# Shaping an antibody interface with human PPT2

PPT2 is a human lysosomal thioesterase, an enzyme that cleaves fatty acyl thioesters. The site considered here is a patch of helices and loops mixing hydrophobic and charged side chains.

Target sequence: SYKPVIVVHGLFDSSYSFRHLLEYINETHPGTVVTVLDLFDGRESLRPLWEQVQGFREAVVPIMAKAPQGVHLICYSQGGLVCRALLSVMDDHNVDSFISLSSPQMGQYGDTDYLKWLFPTSMRSNLYRICYSPWGQEFSICNYWHDPHHDDLYLNASSFLALINGERDHPNATVWRKNFLRVGHLVLIGGPDDGVITPWQSSFFGFYDANETVLEMEEQLVYLRDSFGLKTLLARGAIVRCPMAGISHTAWHSNRTLYETCIEPWLS

Starting antibody Fv: VH: QVQLVQSGAEVKKPGSSVKVSCKASGGTFSSYAISWVRQAPGQGLEYLGYIIPIFGTANYNEKFKGRVTITADKSTSTAYMELSSLRSEDTAVYYCARVDYSSEWGYFDYWGQGTMVTVSS VL: DVVMTQSPLSLPVTLGQPASISCRSSQSLVYSDGNTYLNWFQQRPGQSPRRLIYKVSNRDSGVPDRFSGSGSGTDFTLKISRVEAEDVGVYYCMQGTHWPYTFGQGTKLEIK

Predicted structure:
């Protein structure tokens, strides 16, 4: 039988968004138990990410306990950051495949479609004033906002991303790295036509330098220092990169070709 | 010049709800957070929560979560605080105050005039 | 919740004399960015609070230079170098580092 699959949704999202993904899994892996977690739905997805990690941790413990052979995680958008932190804080997780579905793993620096919908003008150059403050860090989007023009503020004020990436010292960093390295595979999915994740290479642990030039994963300090285990995982052959063009942000979990190419092979 | 103008005083019965408005003028509302603070007669200040209108959601003091709802309407530059299941101990002056992100340190630099809410049978 | 403790709670002062108000927090107010989000407010009788000092020692626009703030970590002080009649009111410290944000109990300044 197939390992259970746990699905974690993204910002302003809910469990209903994954109905097509569930259909695809049922067709190719019949009998697979799939749980789409319905925590922090809609506007609750703006709660601090550490609060979300705690809530999702409580939800996954009984699922993992019933499956000693292991589970798979499929984590979409903001959910991929929740899942990565989850794998760092749980010393007893049994995750085989961590599938990161267009997630801003190195942060976000873009006028997303929802920000443009909310504002008549661009806010990305000014959002650091909101986000790098105690009151801004109480909202999830600010927990992974990464302004390449204010990197010193990011490094000092981020309550989440700078910590789980090992970009700021934390007493638990060694333990978090050890826990994360227990994962069997890290499957990175994303693409240039996403339209929301900015830069889209954040889904592959790439990000902007101060000139907004994208540096790839292997050029990032967190990779070179192996801060949370990326270099170790790559050396093991445990990182799978699956870029796909032509897919918008809301279509990653409802595209059959993407599922068959990038997700299906990892659901043993 | 920045102004925060609140709705008028209200007298309410226990168990009902009240909704206080806070209209901002003279600045860029989208660069604000709007906080709600109350002061019972003869007492100090108590923080209820705040909203960042660009995110469309609020952060609440757990003491009031479930009874307080804070919202904002960007088109009218107005924030709202609604308190439900009113009790006599909710009798207080309710203030709004702003944080302005466009200035380096616009922390509670402007306060509304206050709205007296009296809860009595 | 972070407890903010003010001392004294009542402060009678002779006109022209200095006044000093202490505020102590139950936790450090230094945020991860190195800033300390400690504010001072004045509430005159029958009025809304008015900000005097932000980030420990920065005087707000239009606040007389006889008001000054100091301190670090958990211990903070508001000083008035020469008290004037218009300074009558209640003074509050407030921390904005740890959610939920909290105020001290207030210090009532009176002219004796």
């Amino acid at each position: 039988s197939y390992k259970p699959v746990i699905v974690v949704h993204g910002l302003f999202d809910s469990s209903y968004s994954f109905r097509h993904l569930l259909e695809y899994i049922n067709e190719t892996h019949p009998g697979t138990v799939v749980t789409v977690l319905d925590l922090f739905d809609g506007r609750e997805s703006l709660r601090p990410l550490w609060e979300q990690v705690q809530g999702f941790r409580e939800a996954v413990v009984p699922i993992m306990a019933k499956a000693p052979q292991g589970v798979h995680l499929i984590c979409y958008s903001q959910g991929g950051l929740v899942c990565r932190a989850l794998l760092s804080v749980m010393d007893d997780h049994n995750v085989d495949s961590f599938i990161s579905l267009s997630s801003p793993q190195m942060g976000q620096y873009g006028d997303t479609d929802y920000l443009k919908w909310l504002f008549p003008t661009s806010m990305r150059s000014n959002l650091y004033r909101i986000c790098y403050s105690p009151w801004g860090q109480e909202f999830s989007i600010c927990n992974y906002w990464h302004d390449p023009h204010h990197d010193d503020l990011y490094l000092n004020a981020s309550s989440f991303l700078a910590l789980i990436n090992g970009e700021r010292d934390h007493p638990n960093a060694t333990v978090w790295r050890k826990n994360f390295l227990r994962v069997g595979h890290l499957v990175l999915i994303g693409g240039p036509d996403d339209g929301v994740i900015t830069p889209w290479q954040s889904s592959f642990f790439g990000f902007y330098d101060a000139n907004e030039t994208v540096l790839e994963m292997e050029e990032q300090l967190v990779y070179l220092r192996d801060s949370f285990g990326l270099k170790t995982l790559l050396a093991r052959g445990a990182i799978v990169r699956c870029p796909m063009a032509g897919i918008s942000h809301t279509a990653w979990h409802s595209n059959r070709t993407l599922y068959e190419t990038c997700i299906e092979p990892w659901l043993s | 010049q920045v102004q925060l103008v609140q709705s008028g005083a209200e007298v309410k019965k226990p168990g009902s709800s009240v909704k206080v408005s806070c209209k901002a003028s003279g600045g860029t509302f989208s660069s604000y957070a709007i906080s709600w603070v109350r002061q019972a007669p003869g007492q100090g200040l108590e923080y209820l929560g705040y909203i960042i209108p660009i995110f469309g959601t609020a952060n609440y003091n757990e003491k009031f979560k479930g009874r307080v709802t804070i919202t904002a309407d960007k088109s009218t530059s107005t924030a709202y605080m609604e308190l439900s299941s009113l009790r006599s101990e909710d009798t207080a002056v309710y203030y709004c105050a702003r944080v302005d992100y466009s200035s380096e340190w616009g922390y509670f630099d402007y306060w509304g005039q206050g709205t007296m809410v009296t809860v009595s049978s | 919740d972070v407890v903010m403790t003010q001392s004294p709670l009542s402060l009678p002062v002779t006109l022209g004399q200095p006044a000093s108000i202490s505020c102590r927090s139950s936790q450090s107010l230094v945020y991860s960015d190195g800033n300390t989000y400690l504010n001072w407010f004045q509430q005159r009788p029958g009025q809304s609070p008015r900000r005097l000092i932000y980030k420990v020692s920065n005087r707000d626009s239009g606040v007389p230079d006889r008001f000054s703030g100091s301190g670090s970590g958990t211990d903070f002080t508001l000083k008035i170098s020469r008290v004037e009649a218009e300074d009558v009111g209640v003074y509050y410290c407030m921390q904005g580092t740890h959610w939920p944000y909290t105020f001290g109990q207030g210090t009532k300044l009176e002219i004796k």

All structures and binding effects below were computed, and none was measured in an experiment. Numbering runs sequentially along each chain. Antibody residues are marked VH or VL, and unmarked residues belong to PPT2.

In the starting design, which served as the first lead, tyrosines from both chains surrounded PPT2's Trp135. CDR-H2 lay against Ile130 and Phe139, while CDR-L1 reached Pro134 and Asn156.

## CDR-L1 and CDR-H3

The first mutant combined VH Tyr101Ile with VL Tyr31Ile, Ser32Gln and Asp33Phe, and was predicted to bind far worse. VH Ile101 lost the tyrosine's contact with Trp135, and VL Ile31 let go of Ser133 and Pro134. The pose shifted, with VL Gln32 and Phe33 leaving Asn156 for Arg168, His170 and Pro171. Losing both tyrosine rings may have been costly, though no change was isolated.

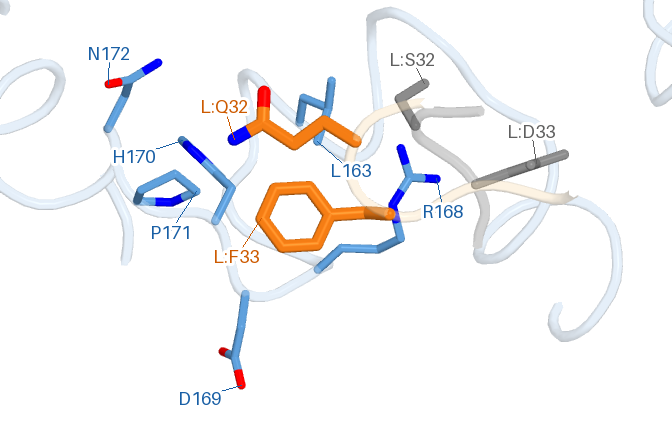
VL Asp33Phe and Ser32Gln near Arg168, His170 and Pro171, with the old binder overlaid on the new pose, old side chains gray, new ones orange and target residues blue. Dashes in these pictures mark polar contacts in a single prediction; the text goes by what most predictions agree on, which may be fewer bonds.

Predicted affinity was slightly higher with VH Val99Thr, Ser102Gly, Trp105Tyr, Gly106Asp and Tyr110Leu. VH Tyr105 rested against Trp135, whereas the tryptophan it replaced had no stable contact. VH Thr99 stayed on Trp135, VH Asp106 and Gly102 only grazed the target, and VH Leu110 remained clear of it. The small gain could not be assigned to one change, and all five entered the current lead.

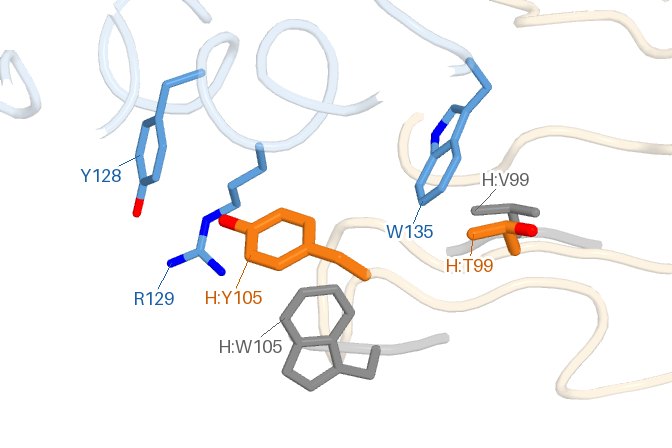
VH Trp105Tyr and Val99Thr with PPT2's Tyr128, Arg129 and Trp135.

Pairing VH Tyr101Phe with VL Ser32Arg left predicted affinity about the same. The phenylalanine kept the contacts with Arg129, Ile130 and Trp135 but lost a hydrogen bond to Trp135. The arginine bonded to the backbone of Ala157 instead of Asn156, and brought its positive charge near Arg168, possibly offsetting its added packing. Neither change was kept.

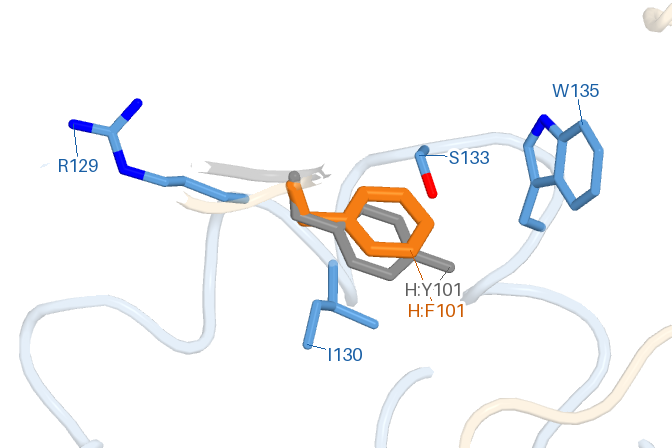
VH Tyr101Phe beside Arg129, Ile130 and Trp135.

VH Asp106Tyr alone was predicted to bind worse and was set aside. The aspartate had brushed Trp135, while the tyrosine found no lasting partner on PPT2. So small a contact difference did not readily explain the decline.

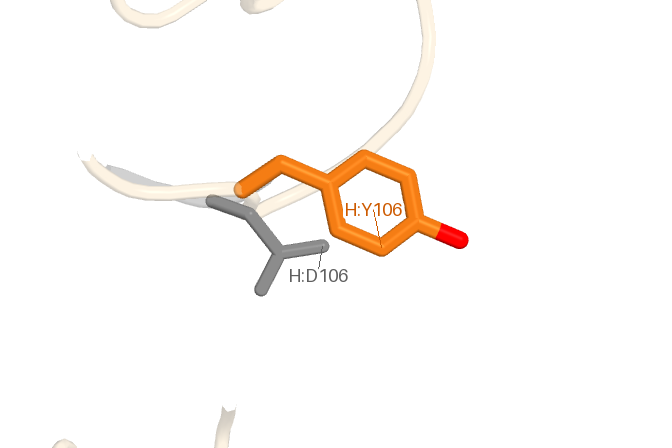
VH Asp106Tyr, with no target residue close enough to draw.

## CDR-H2 and the hydrophobic patch

With VH Ile54Phe, predicted affinity was lower. The ring kept the isoleucine's partners, Phe119 and Ile130, and added Leu115, Met123 and Leu127. However, VH Phe55 lost its backbone hydrogen bond to Arg43, and VH Tyr101 no longer packed against Trp135. The extra bulk may have disturbed the surrounding fit, and the isoleucine stayed.

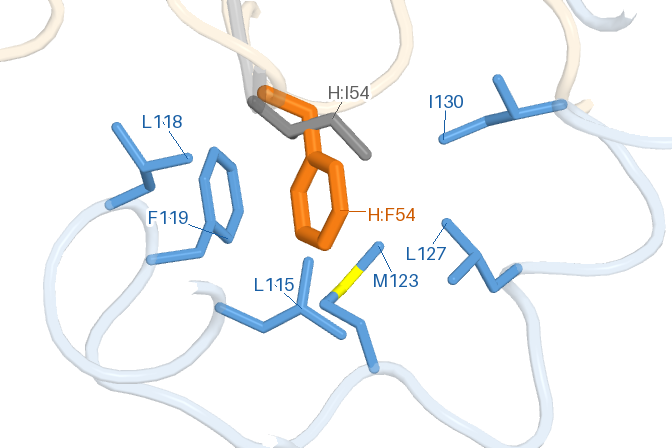
VH Ile54Phe among Leu115, Phe119, Met123, Leu127 and Ile130.

## Around Pro134 and Arg129

A mutant carrying VH Tyr105Ser and VL Tyr31Trp was predicted to bind better. Where the VL tyrosine had covered Ser133 and Pro134, the broader tryptophan also reached Tyr132, Gln137 and Ala157. VH Ser105 gave up the contact with Trp135. Wider coverage by the flat indole ring was the likelier source of the gain, although the changes were not separated. Both joined the current lead.

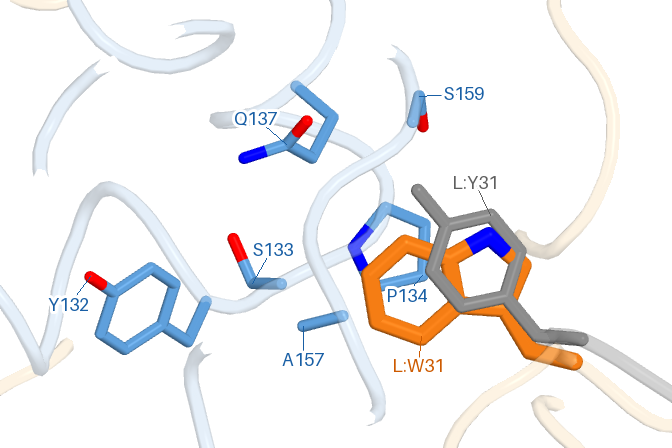
VL Tyr31Trp with Tyr132, Ser133, Pro134, Gln137 and Ala157.

Together, VH Tyr101Phe, Gly102Glu, Ser103Tyr and Tyr107Gly made little difference to predicted binding. VH Phe101 still met Ile130 and Trp135, VH Glu102 gained a hydrogen bond to Trp135, and VH Tyr103 reached Tyr128 and Leu153. Meanwhile, VH Gly107 lost the tyrosine's packing against Trp135. Gains and losses may have cancelled, and the current lead stood.

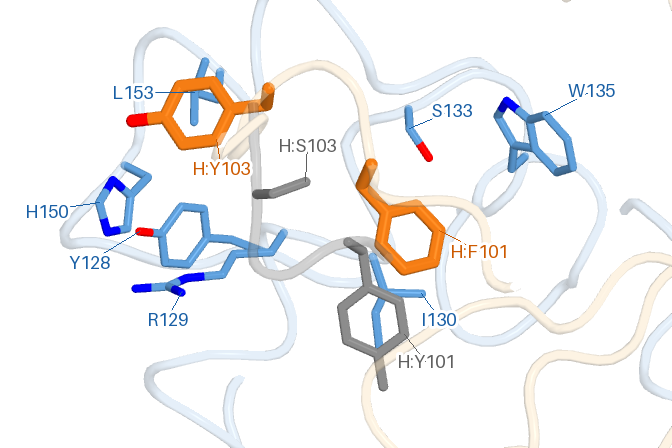
VH Tyr101Phe and Ser103Tyr near Tyr128, Arg129, Ile130, Trp135 and Leu153.

## The loops around Trp135 and Glu138

Predicted affinity rose with VH Thr57Gly, VH Thr99Val and VL Tyr101Arg. The VL tyrosine had hydrogen-bonded to the backbone of Trp135. Arginine instead lay against that residue and formed a salt bridge with Glu138, a good match for its long chain and positive tip. VH Tyr50 also gained a hydrogen bond to Glu138. VH Gly57 largely withdrew from Leu46 and Phe139, and the restored VH Val99 stayed on Trp135. The salt bridge plausibly helped, and all three changes were carried forward.

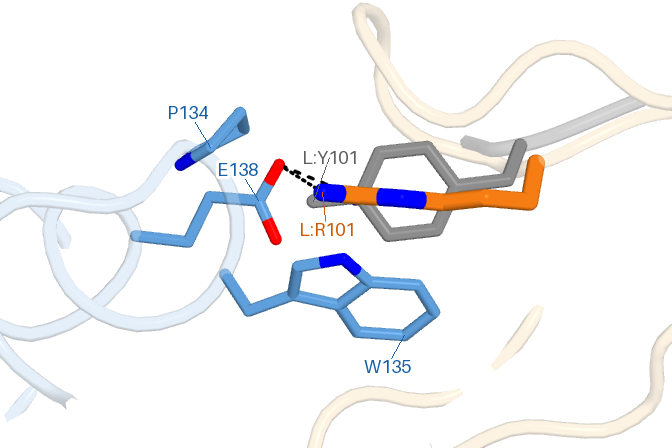
VL Tyr101Arg beside Pro134, Trp135 and Glu138.

On this new background, VH Asp106Tyr was predicted to bind about as well as the current lead. Unlike the aspartate, the tyrosine touched Arg129 and Ser133 and hydrogen-bonded to the Arg129 backbone. VH Ile54 and Phe55 lost some hydrophobic contacts, perhaps balancing that gain, and the change was not adopted.

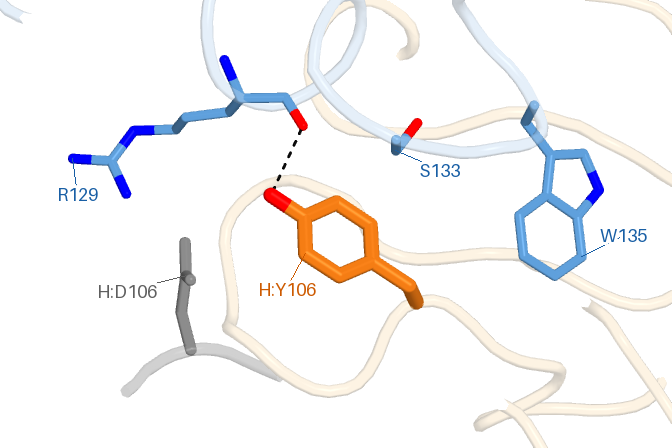
VH Asp106Tyr near Arg129, Ser133 and Trp135, with the old binder overlaid on the new pose.

VH Gly57Ala plus VH Tyr101Phe left predicted affinity essentially unchanged. The alanine's methyl group settled against Phe139, which glycine had only skimmed, and the phenylalanine added Ser133 to the tyrosine's partners. These extra contacts brought no evident benefit, so the current lead remained.

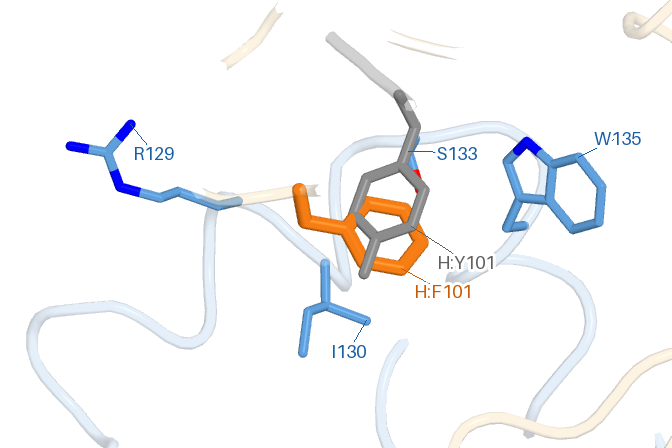
VH Tyr101Phe with Arg129, Ile130, Ser133 and Trp135, the old binder superimposed on the new pose.

The combination of VH Gly56Lys, VH Asn59Gln and VL Trp31Thr was predicted to bind worse. VH Lys56 kept the backbone hydrogen bond to Arg43, and VH Gln59 kept the bond to Arg47 while reaching Glu138 and Phe139. The small VL Thr31, however, lost the tryptophan's whole footprint around Pro134. That seemed the likeliest cause, and the mutant was dropped.

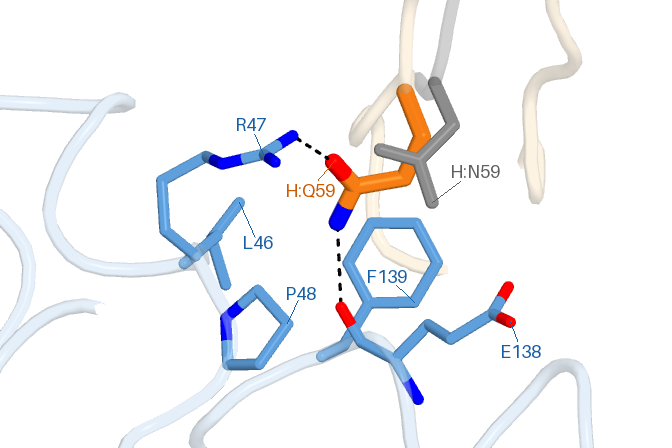
VH Asn59Gln near Arg47, Glu138 and Phe139.

Predicted affinity fell when VH Tyr101Phe was paired with VL Asn39Tyr. The phenylalanine kept the tyrosine's partners, and neither side chain at VL 39 steadily touched PPT2. Yet VH Ile52, VH Ile54 and VL Trp31 all lost some contact, suggesting an indirect effect of the bulkier VL residue. The pair was discarded.

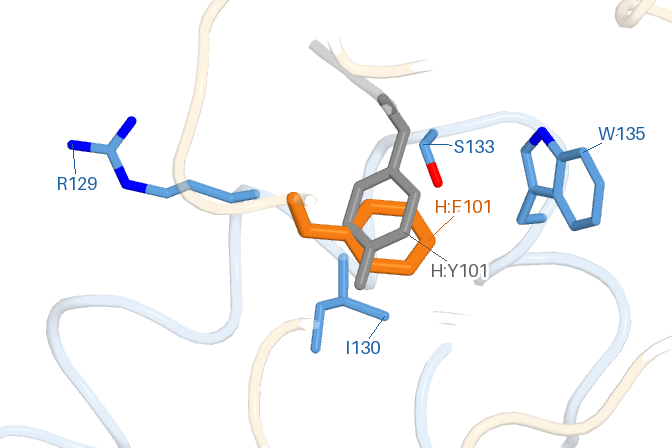
VH Tyr101Phe beside Arg129, Ile130 and Trp135, with the old binder laid over the new pose.

By itself, VH Tyr101Phe was predicted to bind better, and this mutant became the current lead. The ring met Arg129, Ile130 and Trp135 as before, so the contacts did not explain the gain. Removing the hydroxyl may have lowered the cost of burying a polar group. The result also implied that VH Gly57Ala and VL Asn39Tyr had each masked this benefit on the same background.

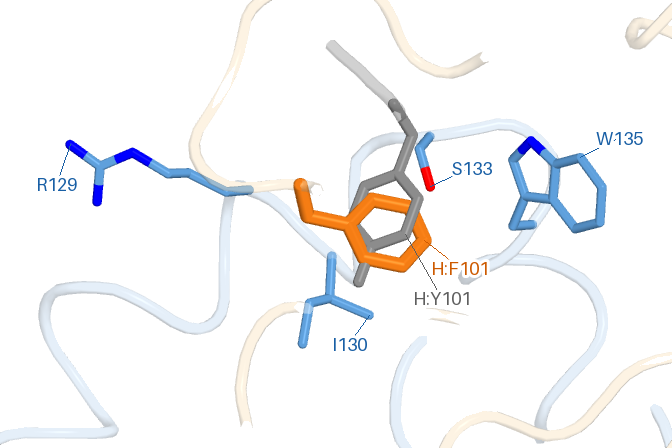
VH Tyr101Phe among Arg129, Ile130, Ser133 and Trp135, with the old binder aligned to the new pose.

A mutant with VL Tyr37Trp, Thr97Trp and Arg101Ile had far lower predicted affinity and was rejected. VL Trp97 pressed against Pro134 while VL Trp37 nearly lost it. VL Ile101 still touched Trp135 but could not form the salt bridge to Glu138. The hydrogen bonds from VH Tyr50 to Glu138 and VH Asn59 to Arg47 also disappeared. Lost polar pairing and crowding by the tryptophans could both have contributed.

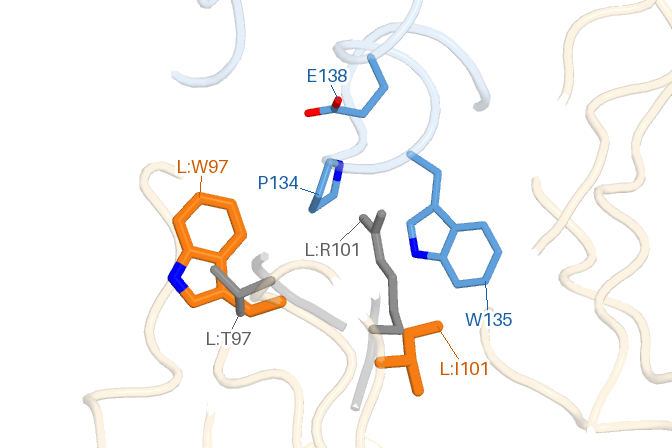
VL Arg101Ile and Thr97Trp near Pro134, Trp135 and Glu138.

## The whole interface

The best design overall was the lead that gained VH Tyr101Phe alone, and it was predicted to bind far better than the start. It carried VH Thr57Gly, Tyr101Phe, Ser102Gly, Trp105Ser, Gly106Asp and Tyr110Leu, along with VL Tyr31Trp and Tyr101Arg. Its interface was modelled with confidence.

Final sequence: VH: QVQLVQSGAEVKKPGSSVKVSCKASGGTFSSYAISWVRQAPGQGLEYLGYIIPIFGGANYNEKFKGRVTITADKSTSTAYMELSSLRSEDTAVYYCARVDFGSESDYFDLWGQGTMVTVSS VL: DVVMTQSPLSLPVTLGQPASISCRSSQSLVWSDGNTYLNWFQQRPGQSPRRLIYKVSNRDSGVPDRFSGSGSGTDFTLKISRVEAEDVGVYYCMQGTHWPRTFGQGTKLEIK

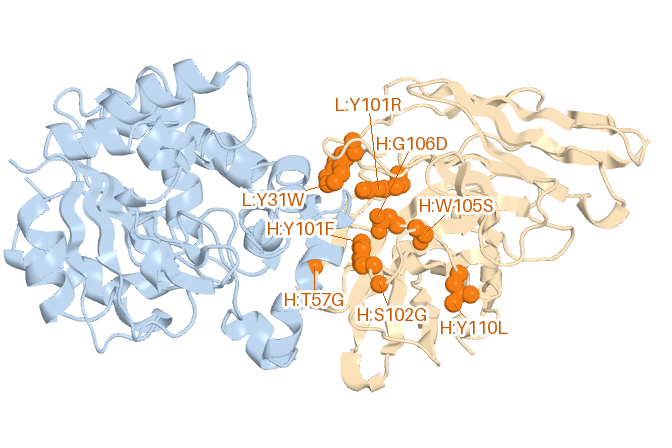
The final complex, with PPT2 pale blue, the antibody pale orange and side chains that differ from the start as orange spheres.

The predictions favored enclosing PPT2's Trp135 with aromatic and hydrophobic side chains: VH Tyr47, Tyr50, Val99, Phe101 and Phe108. Nearby, VH Ile52, Ile54 and Phe55 covered the nonpolar patch that includes Phe119, Ile130 and Phe139. The best models also had a broad aromatic ring at VL 31 over Pro134, a long, positively charged side chain at VL 101 for Glu138, and glycine at VH 57. Hydrogen bonds from VH Gly56 to Arg43, VH Asn59 to Arg47 and VL Ser32 to Asn156 completed the site.

The predictions argued against extra bulk at VH 54 or VL 39. Less directly, because those changes came in groups, they also disfavored smaller nonaromatic residues at VL 31 and isoleucine at position 101 of either chain. Added contacts often failed to raise predicted affinity when existing ones were lost in exchange.